The surface this binder covers is mostly helical, a greasy strip of leucine, isoleucine and alanine edged by acidic side chains, with a few loop residues at one end. It belongs to a RelE/StbE-family mRNA interferase toxin from Paracoccaceae, the toxin half of a type II toxin-antitoxin system. The binder is an antibody Fv, a heavy and a light variable domain. All structures and binding outcomes described here are computed predictions; none has been measured.

Target sequence: MPSARPDWTDEARQDLAAIIAYIAADNPAAADAFLDRIIDRTDSLPHHPHAFRKGRLPGTREMVLHPHYILVYAPRADGILILRLLHSARNWP

Starting design, heavy and light chains: VH: QVQLVQSGAEVKKPGASVKVSCKASGYTSTKPFYNWVRQAPGQGLEWMGWILLYIGLTNYAQKVQGRVTMTADTSTSTAYMDLRSLRSDDTAVYYCARIPRPRRRGEVDEDNVWGQGTTVTVSS VL: DIVMTQTPLSLSVTPGQPASISCKSSQSLLSSNGPSGLYWYLQKPGQPPQLLIYEISNRFSGVPDRFSGSGSGTDFTLKISRVEAEDVGIYYCMQLSLIQSTFGQGTKVEIK

Predicted structure:
């Protein structure tokens, strides 16, 4: 399967949009840097789908992106599905 | 060398939709932001929004918010702009473009590419 | 939205003479939510815009050194030290950030 890049749920895209808008309101350079980190880390994820800790939901894993941000994803036979981006990892699911 | 090739001209009636494609070739991307910019006859350039290829994150200009949807097909490196509820003042040349981002000097030569433009004419 | 205002909207220049185009932003590009790119484009008839200057003052590869950009905050200037026939077209300033991008109205430059 050549799909090395993860798929994103609509919820994950919305999470990312909200985080970027929040960061950019105070620090546009930090928002750019955060987006660069997301791109770099998610591009590497298919090569190491099980490298990060098991998530709080069965079948998921959690990758720390930033001290206060966690990416929740599911490794699958057909690739990686990014489920959510969480700030402070509270009250989820 | 990145090239952006857009779909052909379209003639539409008011109330219809148009979907313009923008295919990238010869590219390995670090941050593939695809901007859409339009230009009505005899008028200036108007930014419509961007899509970040591979993630599908979008950001739309307020003037077109609610009427535009930008999507991408990562398997073909193609970005799409769908504009709905067309009006005569949507008549324009529509460009897709990669525009260098601030503080990304090492990307300027690769991240400065414009498509050839797609003429969309909306008339009754 | 940040409004970019160009002056003049039209210039008629004798060949070999200088030209200057002003671009003013409605908000500081340095202080409004951090740094935004300030760019200058030339659009020749029937062509897509061509990048001349990025990030206020940096010439894009292949752009002649007669083009220079300057400014900060809300006031920006494109200068052409000696206008040549191939410089004819419409010049746009543009600001770019993750939140939005906006163009000035354009300045048409013609040869007398």
């Amino acid at each position: 399967m050549p799909s090395a890049r993860p798929d994103w749920t609509d919820e994950a895209r919305q999470d990312l949009a909200a985080i970027i808008a929040y960061i950019a309101a105070d620090n546009p350079a930090a928002a750019d840097a955060f987006l660069d980190r997301i791109i770099d880390r998610t591009d590497s994820l298919p090569h190491h789908p099980h490298a990060f800790r098991k998530g709080r939901l069965p079948g998921t894993r959690e990758m720390v992106l930033h001290p206060h941000y966690i990416l929740v994803y599911a490794p699958r036979a057909d690739g990686i599905l990014i489920l959510r981006l969480l700030h402070s990892a509270r009250n989820w699911p | 060398q990145v090239q952006l090739v857009q779909s052909g001209a379209e003639v539409k009636k008011p109330g219809a939709s148009v979907k313009v494609s923008c295919k990238a070739s010869g590219y390995t991307s670090t941050k593939p932001f695809y901007n859409w910019v339009r230009q009505a006859p005899g008028q200036g350039l108007e930014w419509m929004g961007w899509i970040l290829l591979y993630i599908g994150l979008t950001n739309y200009a307020q003037k077109v918010q609610g009427r535009v949807t930008m999507t991408a097909d990562t398997s073909t490196s193609t970005a799409y702009m769908d504009l709905r509820s067309l009006r005569s003042d949507d008549t324009a040349v529509y460009y897709c473009a990669r525009i260098p981002r601030p503080r990304r000097r090492g990307e300027v030569d690769e991240d400065n590419v414009w498509g050839q433009g797609t003429t969309v004419t909306v008339s009754s | 939205d940040i409004v970019m205002t160009q002056t003049p909207l039209s210039l008629s220049v004798t060949p070999g003479q200088p030209a200057s185009i002003s671009c003013k932003s409605s908000q500081s590009l340095l202080s409004s939510n951090g740094p935004s790119g300030l760019y200058w484009y030339l659009q020749k008839p029937g062509q897509p815009p061509q990048l001349l200057i990025y990030e206020i003052s940096n010439r894009f590869s292949g752009v002649p050194d007669r083009f220079s950009g300057s400014g900060s905050g809300t006031d920006f200037t494109l200068k052409i030290s000696r206008v040549e026939a191939e410089d004819v077209g419409i010049y746009y300033c543009m600001q770019l950030s993750l939140i939005q991008s906006t163009f000035g109205q354009g300045t048409k430059v013609e040869i007398k």

Residue numbers run sequentially along each chain as shown, not by an antibody numbering scheme. In the starting model, the heavy chain covers most of the site. Heavy L52 and L57 lie against the greasy helix residues L35, I39, L16 and A17, and heavy F33 also meets L35. Heavy I55 sits against W8 and L16, and its backbone hydrogen-bonds to R13. Heavy Y54 rests on R5. Three basic residues face the acids: heavy K31 and R104 form salt bridges with D36, and heavy R101 forms one with D32. From the light chain, L98 sits against A31 and D32, and I99 against A24. Each round below mutates the working design, the best one so far.

The first round makes one mutation, heavy L52D, in CDR-H2. The leucine lies against target L35 and I39. Predicted affinity is lower, and the working design stays as it was. In the model D52 has no lasting contact, and the binder shifts on the surface. Heavy F33 loses L35 and heavy R101 loses its salt bridge with D32, while heavy R103 gains one with D36. A likely reason is that a charged side chain cannot replace leucine against a greasy patch.

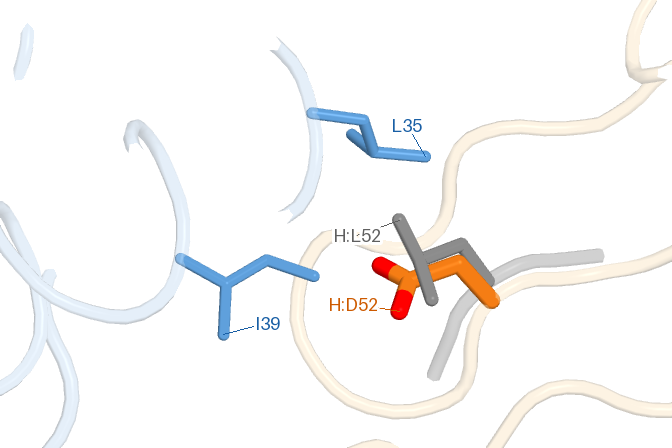
Heavy L52D near target L35 and I39, with the old side chain in gray, the new one in orange and target residues in blue. The close-ups each come from a single predicted structure, whose polar contacts are dashed; the description keeps to bonds found in a majority of the models.

The second round pairs two CDR-H2 mutations, heavy Y54E and heavy L57W. Y54 rests on target R5, and L57 lies against L16 and A17. The pair is disfavored by the calculation and is not kept. E54 does form a salt bridge with R5, and W57 reaches L16, A17, I20 and L35. Light N33 also gains a hydrogen bond to N27 and contact with A29, while light I99 loses A24. One possible cost is that E54 brings its negative charge close to D43, but the two mutations cannot be separated here.

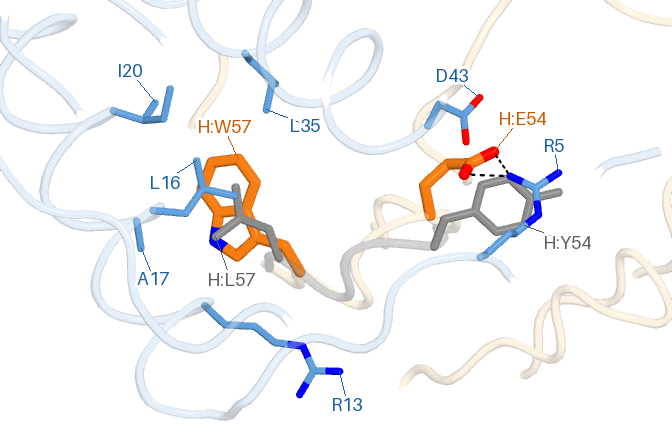
Heavy Y54E and L57W, with target R5, L16, A17, I20, L35 and D43 among the residues drawn.

Next comes heavy T30N alone, in CDR-H1, where the threonine only grazes target I39. The modelled interface is essentially unchanged, so the working design stays as it is. N30 forms a hydrogen bond to D43, as a polar side chain can. That single bond seems to add little, perhaps because it lies at the margin of the contact area.

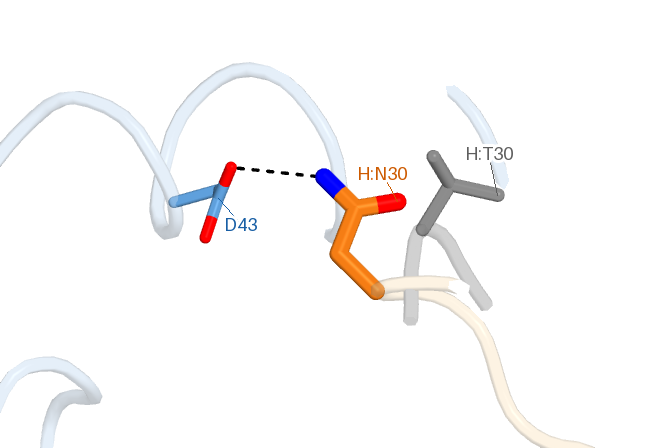
Heavy T30N beside target D43, with the old binder laid onto the new pose.

Another round combines heavy R104I, in CDR-H3, with light L98N, in CDR-L3. R104 holds target D36 through a salt bridge, and L98 sits against A31 and D32. The double mutant is predicted to diminish binding, and it is set aside. I104 has no lasting contact. N98 is well engaged: it touches D32 and L35, hydrogen-bonds to D36 and to the backbone of D32, and its own backbone hydrogen-bonds to D32. The pose shifts, however. Heavy L52 loses L35, heavy I55 loses L16 and light I99 loses A24, while heavy T30, F33 and W50 gain contacts with R5, I39 and L35 respectively. Losing a positive charge opposite D36 may contribute, though the share of each mutation is unknown.

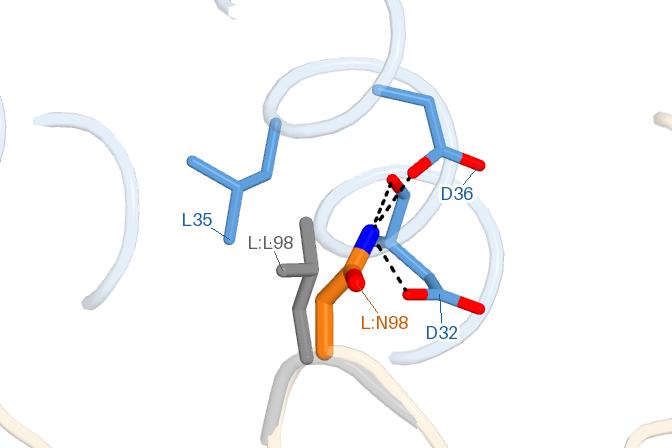
Light L98N near target D32, L35 and D36, with the old binder laid onto the new pose.

Heavy L57Y and light L98K are then tried together. Heavy L57 lies against target L16 and A17, and light L98 against A31 and D32. Predicted affinity is much lower, and neither mutation is carried forward. The model no longer places the binder with any confidence, so new contacts cannot be read. Both mutations put a more polar side chain where a greasy one sat, which may be the problem, but the blame cannot be divided.

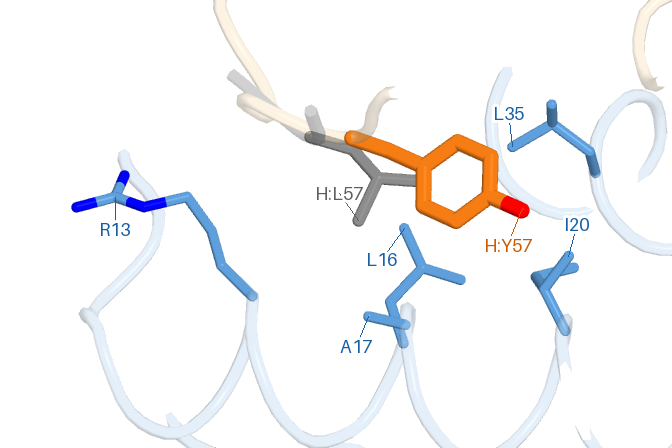
Heavy L57Y at the helix surface around target L16, A17, I20 and L35.

The following round joins heavy G106E, in CDR-H3, to light I99V, in CDR-L3. G106 has no lasting contact with the target, while I99 sits against A24. The calculation neither favors nor disfavors the change, and the working design is retained. E106 also stays free of the target, and V99 now only grazes A24. Valine is smaller than isoleucine but just as greasy, which may be why little is lost.

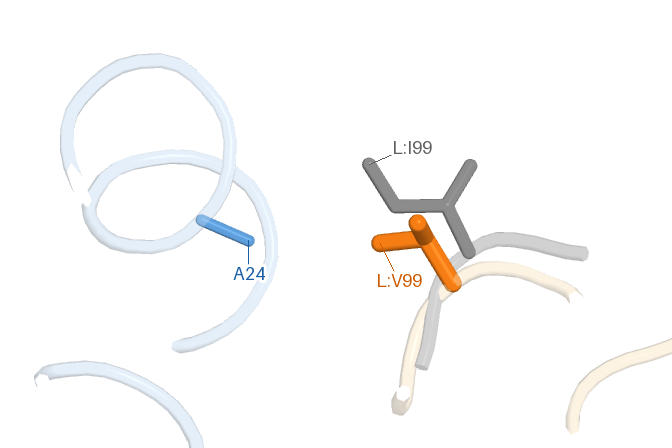
Light I99V beside target A24.

Heavy T30N returns, this time with light S31W, in CDR-L1. T30 only grazes target I39, and S31 has no lasting contact. The modelled interface improves, and both mutations enter the working design. W31 now lies against P28, and N30 lightly touches R5, I39, D40 and D43, although heavy R104 loses its salt bridge with D36. Since T30N alone made no difference, the gain points to W31 or to the pairing. A large aromatic ring covering a proline is a plausible source.

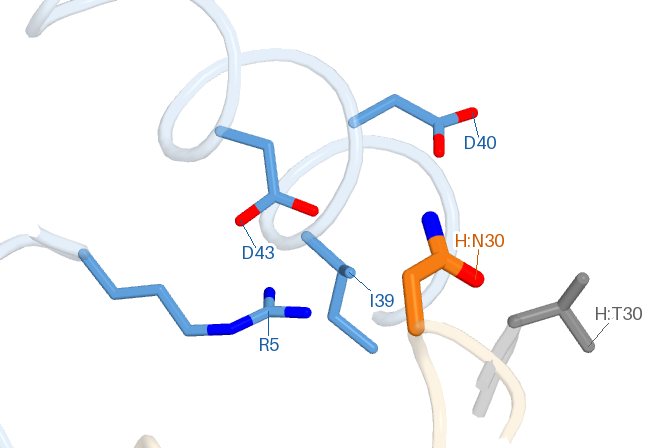
Heavy T30N near target R5, I39, D40 and D43.

From this new working design, a round mutates heavy F33L, in CDR-H1, and light N33D, in CDR-L1. In the starting model F33 meets target L35, while light N33 has no lasting contact. The pair is favored by the calculation, and both mutations are carried forward. Their own contacts do not explain it: L33 has no steady hold on the target, and D33 just brushes A29. Elsewhere, heavy R101 gains a hydrogen bond to the backbone of D32 and a salt bridge with D36. That extra charge pairing may account for the gain, but which mutation brings it about is unresolved.

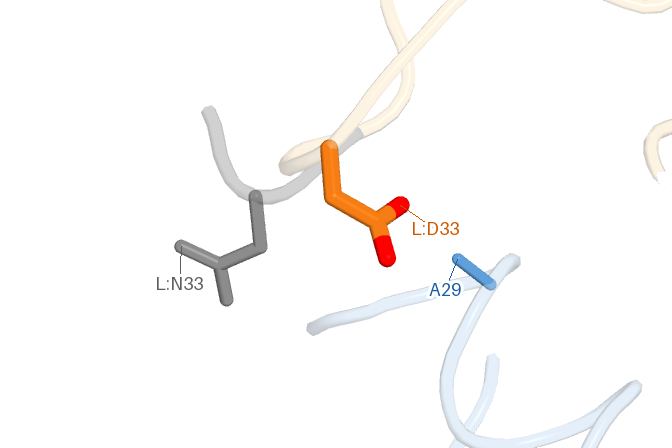
Light N33D near target A29, with the old binder laid onto the new pose.

Heavy R104K and light I56V, the latter in CDR-L2, form the next pair. R104 is again in a salt bridge with target D36, and I56 has no lasting contact. Together they are predicted to diminish binding, so the working design does not change. K104 keeps the positive charge but makes no steady contact, V56 makes none either, and heavy R101 loses its hydrogen bond to the backbone of D32. The weaker hold on the acids may matter, though the pair leaves open how much R104K itself costs.

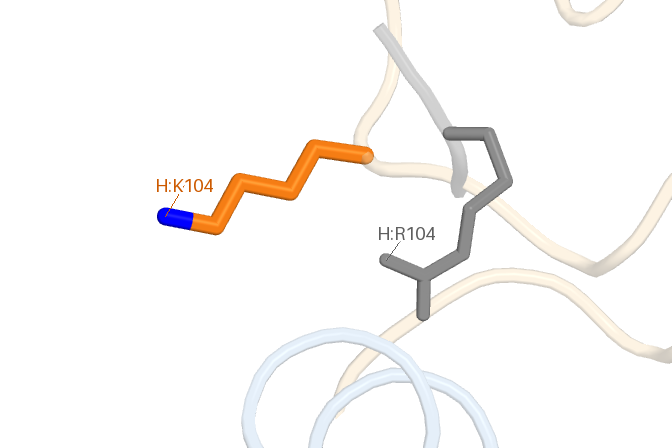
Heavy R104K, with no target residue close enough to be drawn.

The same position is then tested alone as heavy R104P, removing the side chain that pairs with target D36. The modelled interface deteriorates, and arginine stays. P104 only skims A29. Heavy R103 takes up a salt bridge with D36, and light D33 gains a hydrogen bond to N27, so the contacts explain the result only in part. The likeliest cost is the loss of a positive charge next to an acidic surface.

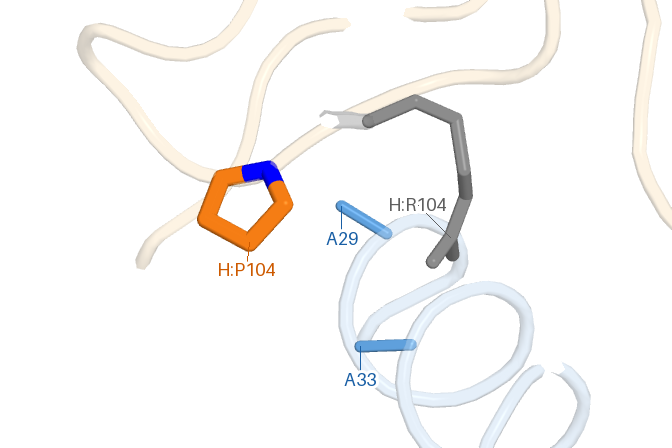
Heavy R104P near target A29 and A33, with the old binder laid onto the new pose.

Two basic residues change together in the next round, through heavy K31R and heavy R101N. K31 now sits against target I39 and forms a salt bridge with D40. R101 hydrogen-bonds to the backbone of D32 and forms salt bridges with D32 and D36. Predicted affinity is lower, and the working design keeps both original residues. R31 swings its salt bridge to D36 and touches I39, and heavy R104 also leans on D36, but N101 merely grazes D32. Because R31 keeps its charge and N101 does not, the loss at 101 is the more likely cause, although no round isolates it.

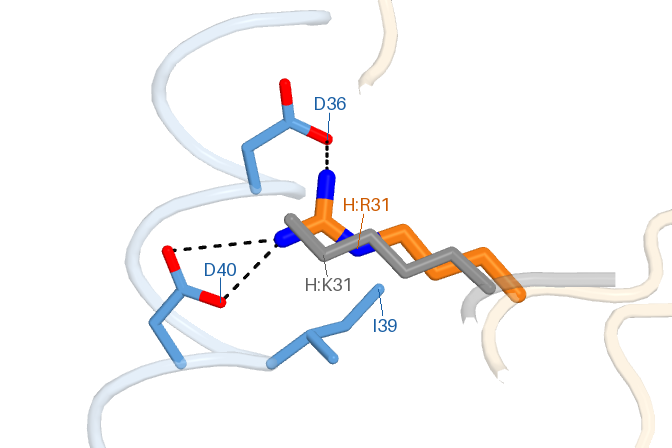
Heavy K31R near target D36, I39 and D40.

Heavy Y54S follows on its own. The tyrosine rests on target R5. Predicted affinity holds steady, and the mutation is not adopted. S54 still touches R5 despite its smaller size, which may be why the exchange costs nothing noticeable in this setting.

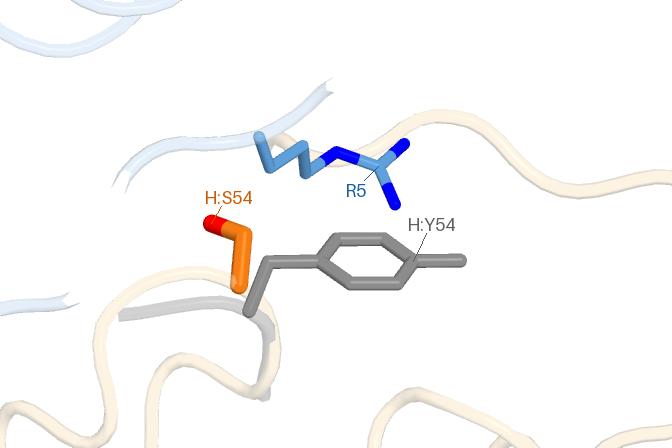
Heavy Y54S beside target R5.

Heavy Y54S is next combined with light I99V. Y54 touches target R5, and I99 sits against A24. Again the calculation finds no real difference, and the working design stands. S54 remains on R5, while V99 grazes A21 and A24. Both smaller side chains keep some contact, which fits the flat result.

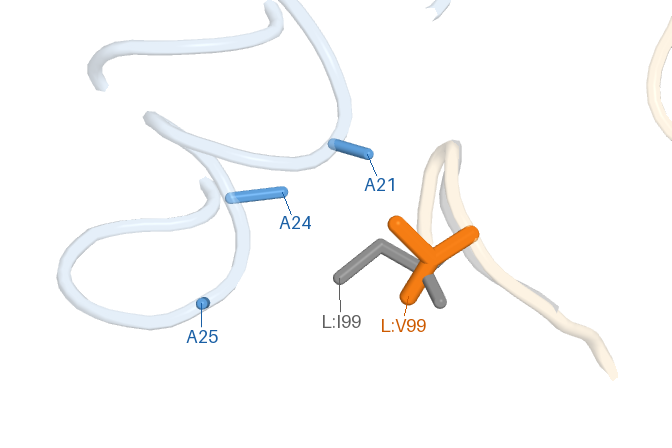
Light I99V near target A21, A24 and A25.

Light I99V is also tried alone, again replacing the isoleucine that sits against target A24. The modelled interface neither improves nor deteriorates, so isoleucine stays. V99 just touches A24. The small loss of greasy surface appears to be tolerated.

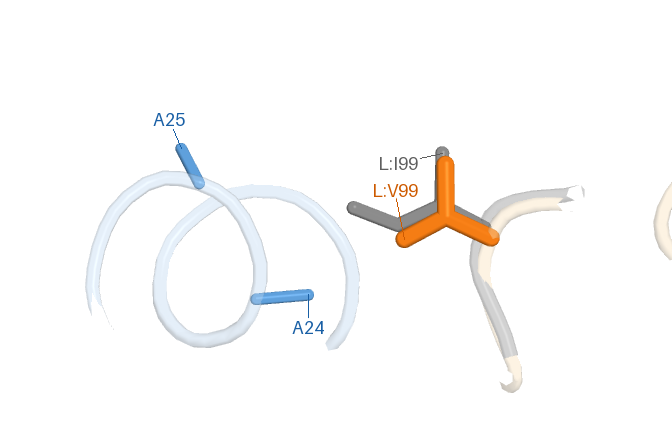
Light I99V near target A24 and A25.

Heavy Y54S and heavy R104K then go in together, affecting the contact with target R5 and the salt bridge with D36. Predicted affinity is about the same, and neither mutation is carried forward. S54 barely reaches R5, and K104 has no steady partner. The contacts alone would suggest a loss; lysine's retained positive charge may soften it.

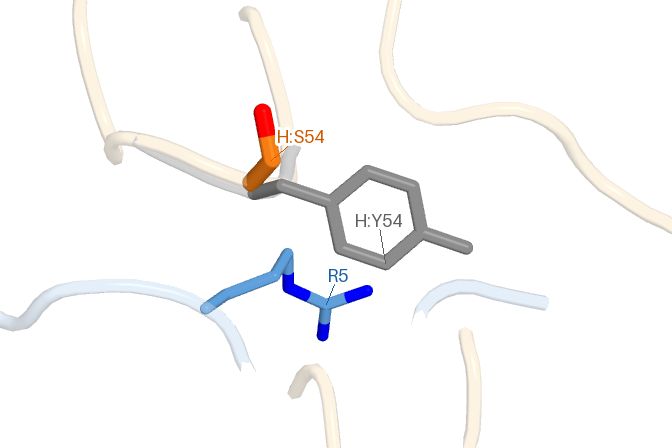
Heavy Y54S beside target R5.

A single CDR-H2 mutation, heavy L53P, comes next. L53 has no lasting contact with the target. The mutation is predicted to boost binding, and it joins the working design. P53 itself only skims R5. The larger changes are next to it and in CDR-H1: heavy Y54 gains a hydrogen bond to D43, and heavy K31 moves its salt bridge from D40 to D43 and rests against that residue. The gain therefore probably comes from polar and charged neighbors meeting D43, not from proline's own contact.

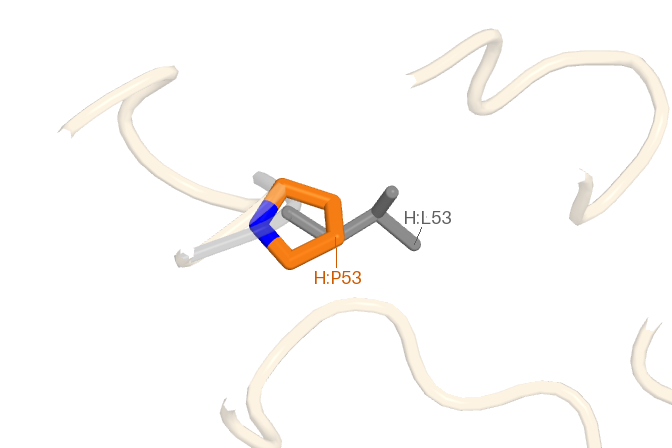
Heavy L53P, with no target residue close enough to be drawn.

Heavy Y54S and heavy R104K are now repeated together in this changed setting. Y54 touches target R5, I39 and D43, with hydrogen bonds to the side chain and backbone of D43, while R104 rests against D36 and forms a salt bridge with it. This time the pair is disfavored by the calculation, and the working design remains. S54 keeps only R5, and K104 has no steady contact. Heavy K31 returns from D43 to D40, and light W31 loses A29. Heavy R103 picks up D36, and the backbone of heavy N30 hydrogen-bonds to R5. The same pair was neutral before L53P, so the lost polar contacts with D43 are a likely cause, though Y54S has not been tested alone here.

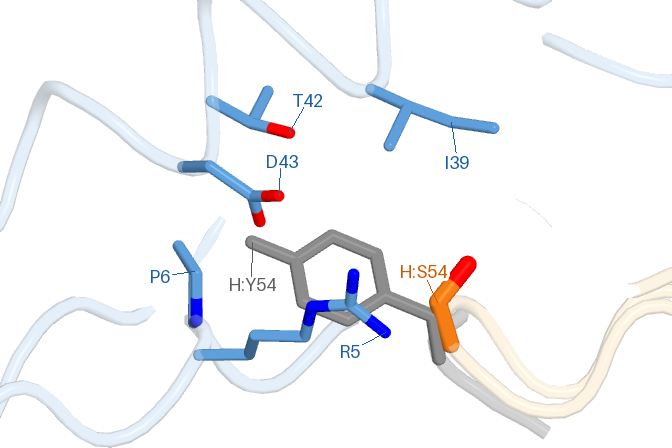
Heavy Y54S near target R5, P6, I39, T42 and D43.

The overall best is the design formed in the L53P round. It carries heavy T30N, F33L and L53P with light S31W and N33D, and its predicted affinity is far higher than that of the starting design.

Final design, heavy and light chains: VH: QVQLVQSGAEVKKPGASVKVSCKASGYTSNKPLYNWVRQAPGQGLEWMGWILPYIGLTNYAQKVQGRVTMTADTSTSTAYMDLRSLRSDDTAVYYCARIPRPRRRGEVDEDNVWGQGTTVTVSS VL: DIVMTQTPLSLSVTPGQPASISCKSSQSLLWSDGPSGLYWYLQKPGQPPQLLIYEISNRFSGVPDRFSGSGSGTDFTLKISRVEAEDVGIYYCMQLSLIQSTFGQGTKVEIK

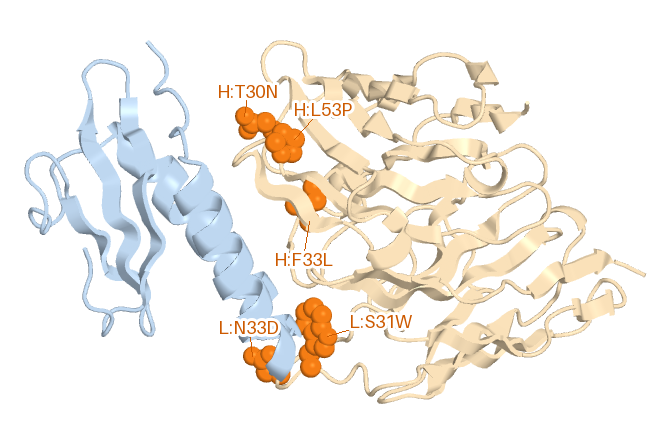
The whole final complex, with the target in pale blue, the binder in pale orange and the side chains that differ from the start as orange spheres.

For this target, the predictions favor a binder that is greasy in the middle and basic toward the acids. Heavy L52 and L57 cover the helix strip of L16, A17, L35 and I39. An acid at 52 is predicted to hurt on its own, while tryptophan or tyrosine at 57 appears only in pairs that fare worse. Heavy I55 holds W8, L16 and R13 throughout the final model but was never varied. Light L98 also suits a greasy side chain beside A31 and L35, with the caution that asparagine and lysine there were tried only alongside other mutations. Light 99 is more forgiving, since isoleucine and valine score alike.

Around D32, D36 and D43, the predictions favor positive charge at heavy 31, 101 and 104. Proline at 104 is unfavorable alone. Lysine there gives mixed results, always in pairs, so arginine is the safer choice. Heavy Y54 seems replaceable until L53P brings it to D43, after which keeping it looks wise; glutamate there risks repulsion from D43. A broad aromatic at light 31, over P28 and A29, is a promising addition. Heavy L33 and light D33 are worth keeping as a pair, since their separate effects are unknown. Above all, avoid placing acids against this surface's greasy strip or removing the basic residues that face its acids, and retest a neutral mutation when its surroundings change.